Designing a small protein to bind RlmN

The site on the bacterial dual-specificity RNA methyltransferase RlmN poses a problem of mixed chemistry. Greasy side chains lie among charges, hydrogen-bonding groups and glycine-rich loops, so a binder must cover the nonpolar surface without stranding the polar atoms it buries. The binder here is a helical protein of 87 residues. All structures and outcomes come from computation, not from experiment.

The target sequence is: MTNLIDLTFHELESLIVSLGEPPYRARQVWQWLWQKRCREIAGMTDVSKALRARLEEVAEIRWPVVEMVRESRDGTVKFLLALDDGERVECVLIPEKDHYTACLSTQVGCAMGCGFCATGMLGFRRNMTPGEMLGQVLVGRQYLTDKGVELGLRNLVFMGMGEPLLNYENLLKTLEALHHPQGLDFSGRRITVSTAGVARHLLDLGRTGLCSLAISLHAPTQAQRERIMPGAARLELDKLMDLLAQYPLKPRERLTFEYLLLAGVNDADADARELVRLLSRVKAKVNLIVFNATPGLPYSPPDEARVLAFQDILKSKGLTATLRKSKGSDIAAACGQLRAECDGEGEGEGK

The starting binder is: SRLTPAEEARERYGQKIADVANDGSLNRRERGAKILAIMYDMEEELQELLRNPEGLSEEEIEEIRDELELVSIPAIKLWEYHMLFLN

In silico complex, binder last:
Amino acid sequence: MTNLIDLTFHELESLIVSLGEPPYRARQVWQWLWQKRCREIAGMTDVSKALRARLEEVAEIRWPVVEMVRESRDGTVKFLLALDDGERVECVLIPEKDHYTACLSTQVGCAMGCGFCATGMLGFRRNMTPGEMLGQVLVGRQYLTDKGVELGLRNLVFMGMGEPLLNYENLLKTLEALHHPQGLDFSGRRITVSTAGVARHLLDLGRTGLCSLAISLHAPTQAQRERIMPGAARLELDKLMDLLAQYPLKPRERLTFEYLLLAGVNDADADARELVRLLSRVKAKVNLIVFNATPGLPYSPPDEARVLAFQDILKSKGLTATLRKSKGSDIAAACGQLRAECDGEGEGEGK
Amino acid sequence: SRLTPAEEARERYGQKIADVANDGSLNRRERGAKILAIMYDMEEELQELLRNPEGLSEEEIEEIRDELELVSIPAIKLWEYHMLFLN
């Protein structure tokens, strides 16, 4: 049974035509899916009863199911979403000054869910479908509507579970659906794809113009990156920077580099100078992230003076460097006052 | 019929991850941390095989490289997510 929210607009047109209907009927169905957030085909009241019946024979609308919701005192909302195959992903809504940002997952693993990894031959991972990725946005928007929240879900960041570029085909379909003007109508400046630095499809993604790019960098050298994140051995930093130098950017657009500050690990003045050297090769801005101390973490956040000194070195060398406070052990404490301008900065104006 | 080194590792570490994922005594923070540690152990084993490839065919070596990418890159994203949204 086809899930209608897995389809691109073109695929929906093909389905509608295959049922003997003119392609303009696909726009009606598309608007019901994404603007009206319709969950049942029978509810599409400006679509003929005959077409609805024929659609129901071959298709359905399946959203991810909200299994658990946790709200922090700072307004951050964390969903545990059950997918149709029993896997689970997390999705986070982050309140900003005048909107919400959703942090979206792109791959499923048993890392965060309560499901089981009993798929055997495929192991403990799979790529999310377009409908599963888009379903996070539907759930988030519906949640805000149900709570009577007037601020919109306007910014998206693919910084949840999984590496987006390992799911490029479905990511591309998702981005196309997000952009559709008669559907969700997100602009590319409101969508950020955050990659650990996978080379495959990186330039292809840039050529689409459908999103901003962020790099999960977290250290200024290969050796430090590998120490923090052993998997970075697979992602040679110098080769990544060579590739990013070729990344197509709009005239005022910059690459965002995510940098989580870790006391005594990557927060020294020398590290800031190394970061300036590394990023001199591209049009860059840095999103510095300060996490809340949590018992059991192997790292501590730097004190405020250390954070500001690090930031000042970057700024003194002409780098835009914003601060964002991360989510901590108590989700209520995570959304501090330092997060202004972190998300959606690709829009330039910040309004 | 015989598992390649990459297939053997996937099966063994996949089972370890499944056991943690299904352990009802763990909260989500504990579960995430244990799964990440298992992924790091898998990375180290696969990297060690590549550093000492004696007795491995070129096909087996390439399969290990592919498996390493599928573990290593998502582990970076899990670590990042854990630090940003640990609770």

Each design makes one change to the parent sequence, meaning the best binder so far, and is compared with it.

1. Might E67W be expected to bind more poorly, given that E67, in the binder's third helix, forms a salt bridge with target R125? Yes, poorer binding is expected. The tryptophan finds no lasting partner and the binder shifts. Losing the charge pair is the likely cost, and the parent sequence stays.

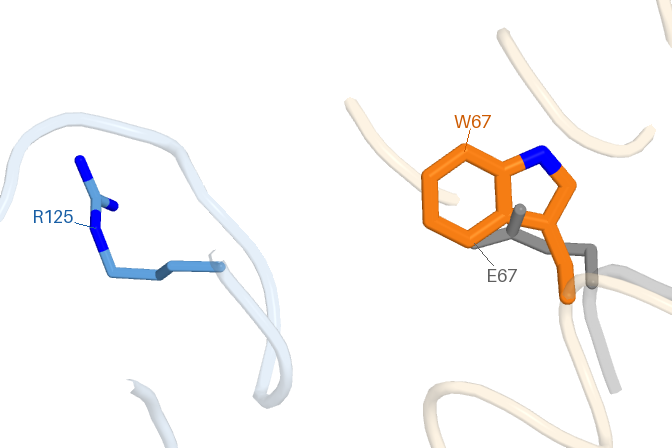
The E67W change is shown near target R125, with the old side chain gray, the new one orange and target residues blue, as in every close-up. Dashes in these pictures mark polar contacts in a single prediction; the text counts only contacts that most of the models share.

2. How does K77R affect recognition, when this third-helix lysine lies against target G162 and E163 and hydrogen-bonds to S194 and S216? Predicted recognition suffers greatly, and the change is dropped. Arginine keeps the bond to target S216, adds one to the G162 backbone and pairs with E163, but loses those to S194. Positive charge alone seems insufficient, and lysine's compact tip may fit these partners better.

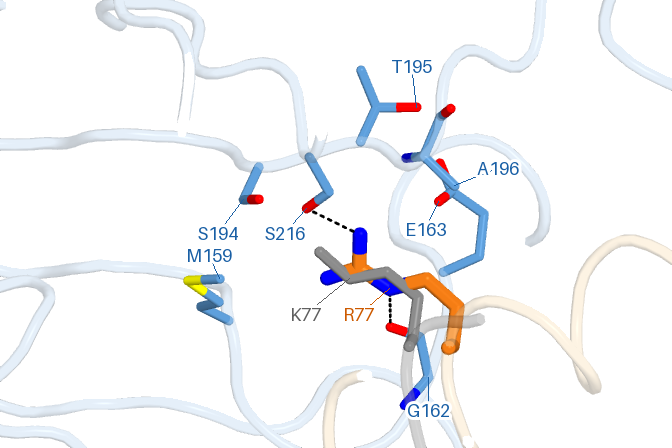
K77R is shown with target G162, E163, S194 and S216.

3. Would Y81L hurt the binder's grip, given that Y81 in the third helix hydrogen-bonds to target E90 and touches V92 and G160? Yes, it is predicted to weaken binding sharply, so tyrosine stays. Leucine touches only target G160 and M161, and the binder moves. It probably lacks both the reach to cover V92 and the hydroxyl needed for E90.

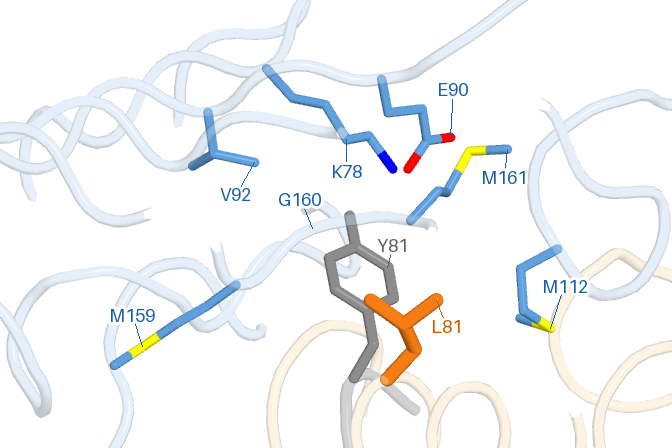
Y81L is shown with target E90, V92, G160 and M161.

4. Might R29G bind more poorly, when R29 in the second helix only grazes target P295? No, binding should be similar in the prediction. Glycine likewise just brushes target T294 and P295, suggesting that the arginine contributes little. With nothing gained, the parent sequence stands.

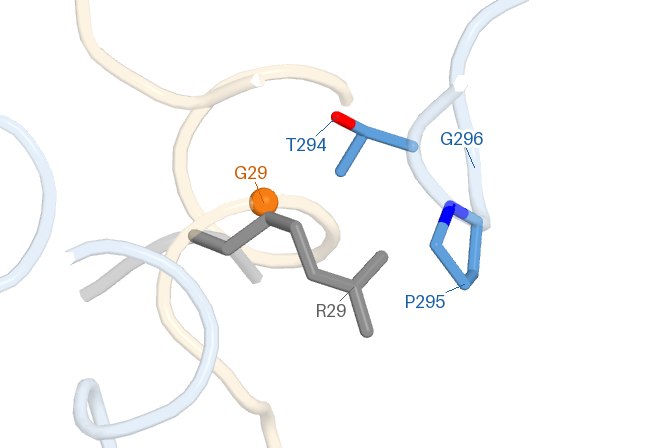
R29G is shown with target T294, P295 and G296.

5. What does E80K do to recognition, given that this third-helix glutamate lies against target M159 and hydrogen-bonds to S216 and H218? Predicted recognition suffers severely, and glutamate is retained. The variant cannot be placed reliably, so its contacts are unknown. A plausible reason is that the target's serine and histidine need a hydrogen-bond acceptor, which lysine's charged tip cannot supply.

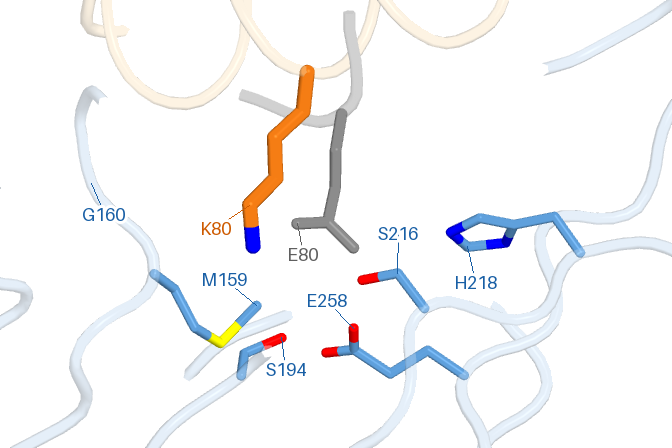
E80K is shown with target M159, S216, H218 and E258.

6. Would L86Y loosen the grip, when L86 in the binder's tail rests against target T294 and L297? Yes, weaker binding is predicted, and the change is set aside. Tyrosine leaves those neighbours and hydrogen-bonds to target E90, which binder R28 and Y81 already engage. The new bond apparently does not repay the lost packing.

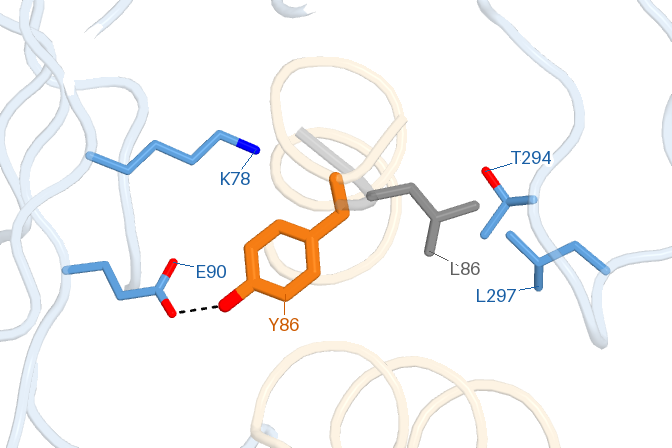
L86Y is shown with target K78, E90, T294 and L297.

7. Might K77L bind more poorly, with leucine replacing the lysine that bonds to target S194 and S216? Yes, much poorer binding is expected, and lysine stays. No dependable arrangement of the complex emerges. Leucine cannot donate side-chain hydrogen bonds, so it would probably leave the polar groups here unsatisfied.

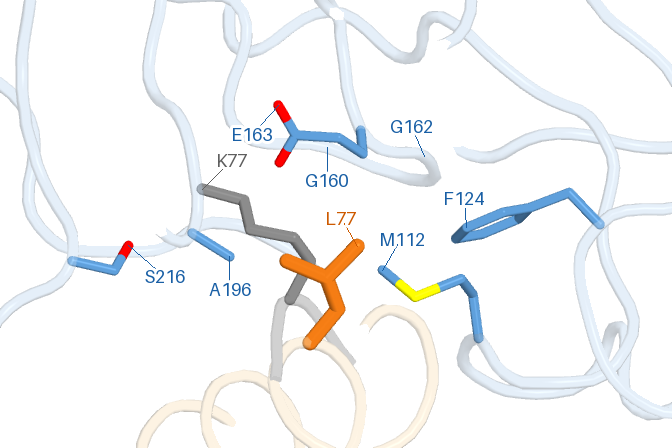
K77L is shown with target G162, E163, A196 and S216.

8. How is recognition affected by S72L, which replaces a third-helix serine lying against target G231? Predicted recognition falls steeply, so the parent sequence is kept. The variant has no trustworthy position on the target. Serine's small, polar side chain may suit the exposed backbone of this loop, although simple contact with a glycine does not explain so large a loss.

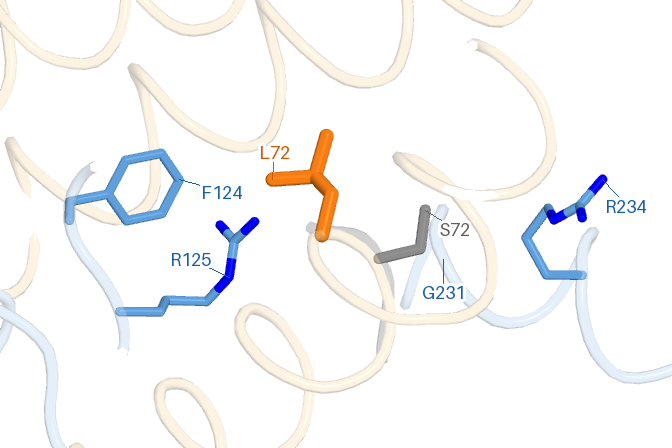
The S72L variant is laid onto the parent's pose near target G231 and R234.

9. Would L84M hurt the grip, given that L84 in the third helix touches target M159 and I289? Yes, a large weakening is predicted, and leucine remains. Methionine keeps both neighbours and gains a backbone-to-backbone hydrogen bond with target K327. The binder also shifts, with its L68 leaving target R234 and its I73 leaving L235. That movement may matter, but the local contacts do not account for the drop.

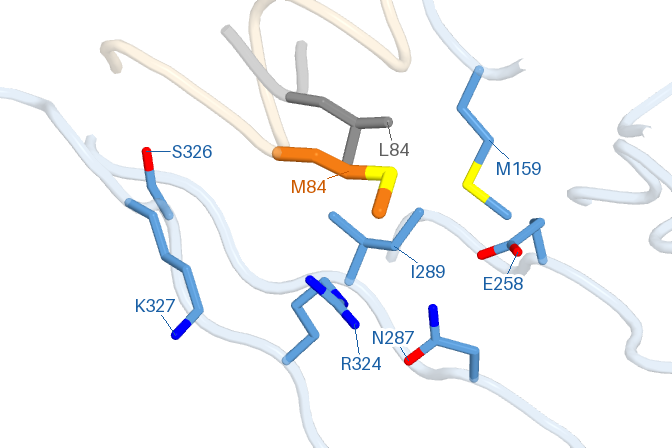
L84M is shown with target M159, I289 and K327.

10. Might S72A, a smaller replacement for the serine beside target G231, be expected to bind more poorly? Yes, far poorer binding is expected, and serine stays. Again the complex cannot be modelled with confidence. Since alanine fares badly as well as leucine, crowding cannot be the whole explanation, and the missing hydroxyl is the likely common cause.

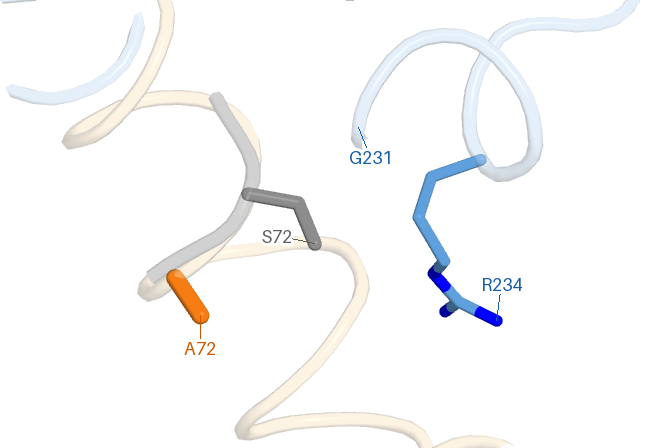
The S72A variant is laid onto the parent's pose near target G231 and R234.

11. What happens to recognition with E67D, which shortens the acid paired with target R125? Predicted recognition suffers, and the change is not kept. Aspartate makes no persistent contact and the binder repositions. Taken with the tryptophan result, this suggests that the salt bridge needs both glutamate's charge and its length.

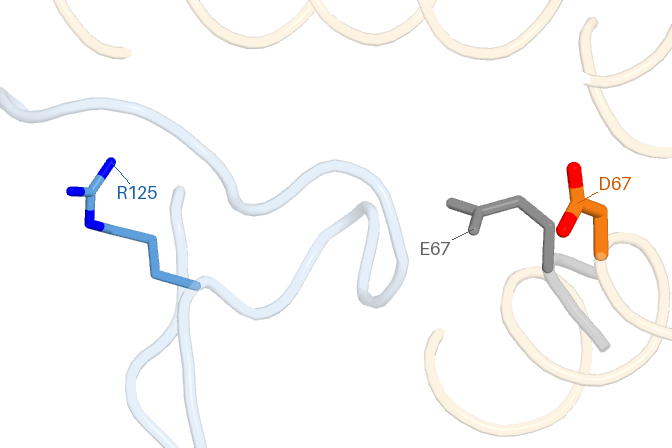
E67D is shown near target R125.

12. Would E80P hurt the grip, by replacing the glutamate bonded to target S216 and H218? Yes, it is predicted to weaken binding greatly, so the parent sequence stands. No credible placement is found. Like lysine, proline removes the carboxylate that accepts those bonds, and it may also distort the third helix.

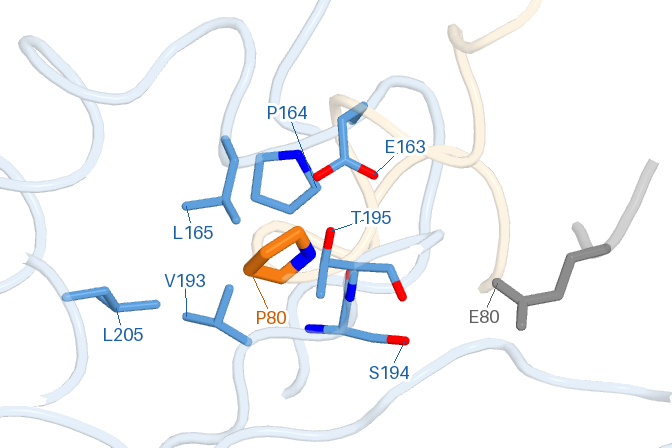
The E80P variant is laid onto the parent's pose near target E163, S194 and T195.

13. Might P74H bind more poorly, given that this third-helix proline touches target L166? No, it is predicted to bind far better, and it becomes the parent sequence. Histidine keeps target L166, reaches M121 and F124, and hydrogen-bonds to Q107. The binder shifts, bringing its A21 to target C110 and its V71 to L122, while its K77 and W79 give up some contacts. A ring that both packs and hydrogen-bonds probably suits this mixed patch, and removing proline may also steady the helix.

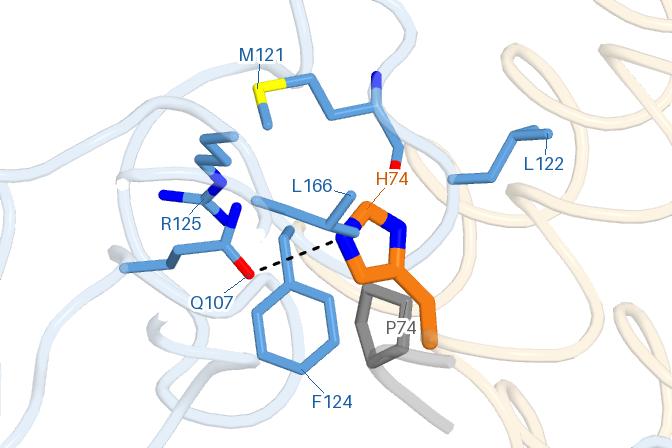
P74H is shown with target Q107, M121, F124 and L166.

14. How does I17F affect recognition, when I17 in the first helix now touches target C110, L122 and G123? Predicted recognition looks essentially the same, so isoleucine is retained. Phenylalanine keeps target L122 and G123 but loses C110. Elsewhere, binder R10 and M39 gain contacts while V71 leaves target L122, and these gains and losses seem to cancel.

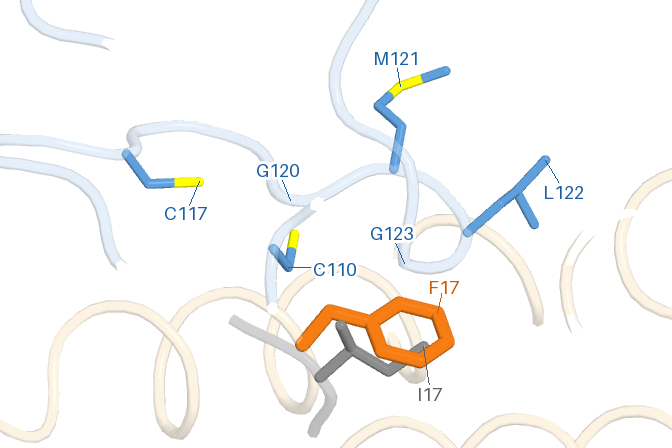
I17F is shown with target C110, L122 and G123.

15. Would M83Q hurt the grip, given that this third-helix methionine lies against target L260, F291 and Y299? No, it is predicted to improve it, and the change joins P74H in the parent sequence. Glutamine still touches target F291 and hydrogen-bonds to T294 and the N292 backbone. Its amide probably exploits polar partners that methionine cannot. The binder also resettles, with its N22 meeting target F116 and its R31 bonding to the M112 backbone, which may contribute.

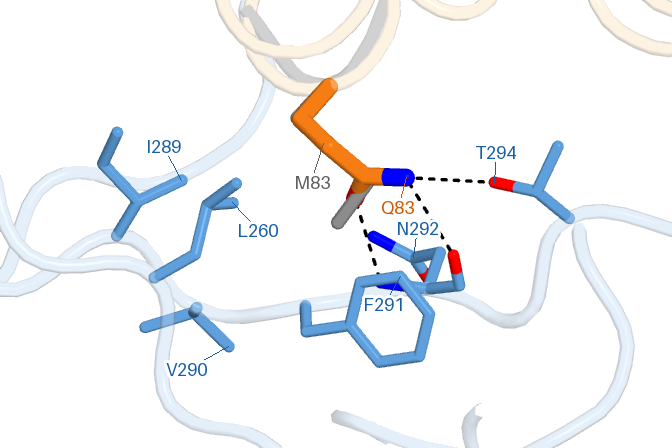
M83Q is shown with target L260, F291, N292 and T294, with the old binder laid onto the new pose.

16. Might R31N bind more poorly, now that R31 in the second helix hydrogen-bonds to the backbone of target M112 and G113? No, similar binding is expected, and the parent sequence is unchanged. Asparagine merely skims target A111, but binder N27 and R29 gain bonds to the backbone of target A333 and S329, respectively. These may make up for the loss.

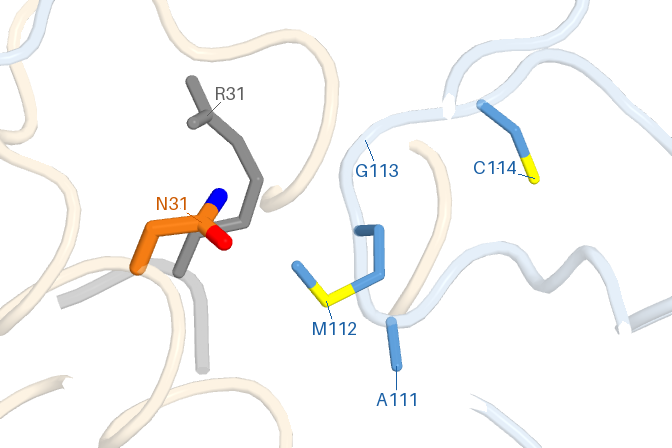
R31N is shown with target A111, M112 and G113.

17. What is the effect on recognition of K77F, when the parent's lysine bonds to both the side chain and backbone of target S194? Predicted recognition suffers badly, and lysine is kept. The ring touches target G162, E163, P164, S194 and T195 but forms no hydrogen bonds. As with arginine and leucine, the likely trouble is failing to reproduce lysine's polar fit, which broader packing does not replace.

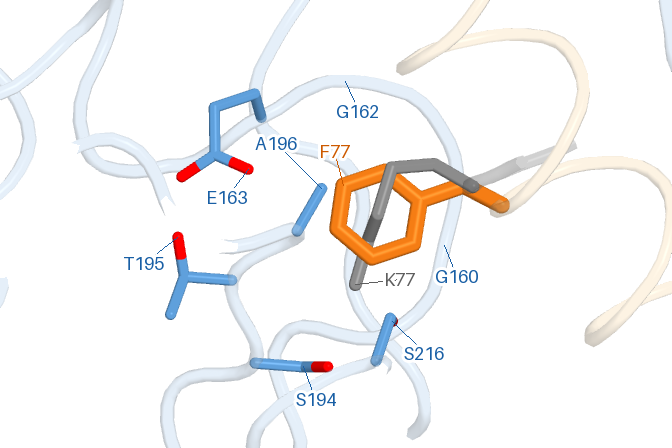
K77F is shown with target G162, E163, S194 and T195.

The best design overall carries P74H and M83Q. It is predicted to bind far better than the starting binder, and its interface is modelled with confidence.

Its sequence is: SRLTPAEEARERYGQKIADVANDGSLNRRERGAKILAIMYDMEEELQELLRNPEGLSEEEIEEIRDELELVSIHAIKLWEYHQLFLN

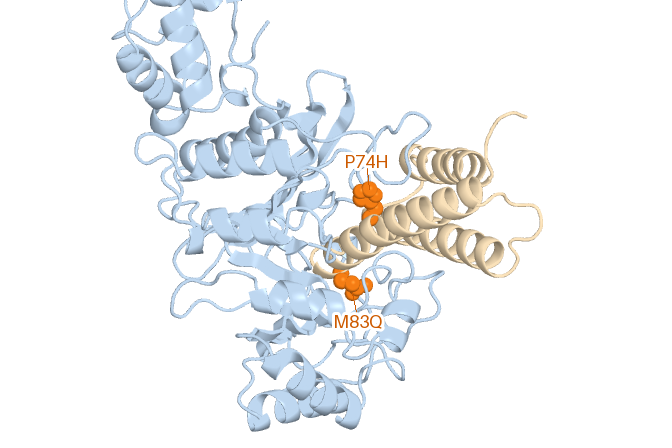
The final complex is shown with the target pale blue, the binder pale orange and the changed side chains, H74 and Q83, as orange spheres.

For this target, the predictions favor a third helix that sets well-matched polar groups among its packing residues. The binder needs lysine at 77 for target S194, glutamate at 80 for S216 and H218, and tyrosine at 81 for E90 and V92. Serine is preferred at 72, and in the final model it hydrogen-bonds to the backbone of target M229, G231 and A232. Histidine at 74 and glutamine at 83 each combine packing with hydrogen bonding, the first at target F124 and Q107, the second at F291, N292 and T294.

Around these, the models favor leucine at binder positions 84 and 86 and glutamate at 67, though those were tested only in the starting binder, and E67 no longer shows its salt bridge in the final complex. Binder I73, I76, W79 and F85 supply nonpolar contact but were never varied. Positions 17, 29 and 31 each tolerate the replacement tried.

The predictions argue against removing the polar groups at binder positions 72, 77, 80 and 81, and against assuming that a similar side chain will do: K77R, E67D and L84M all look conservative, yet each is predicted to weaken binding.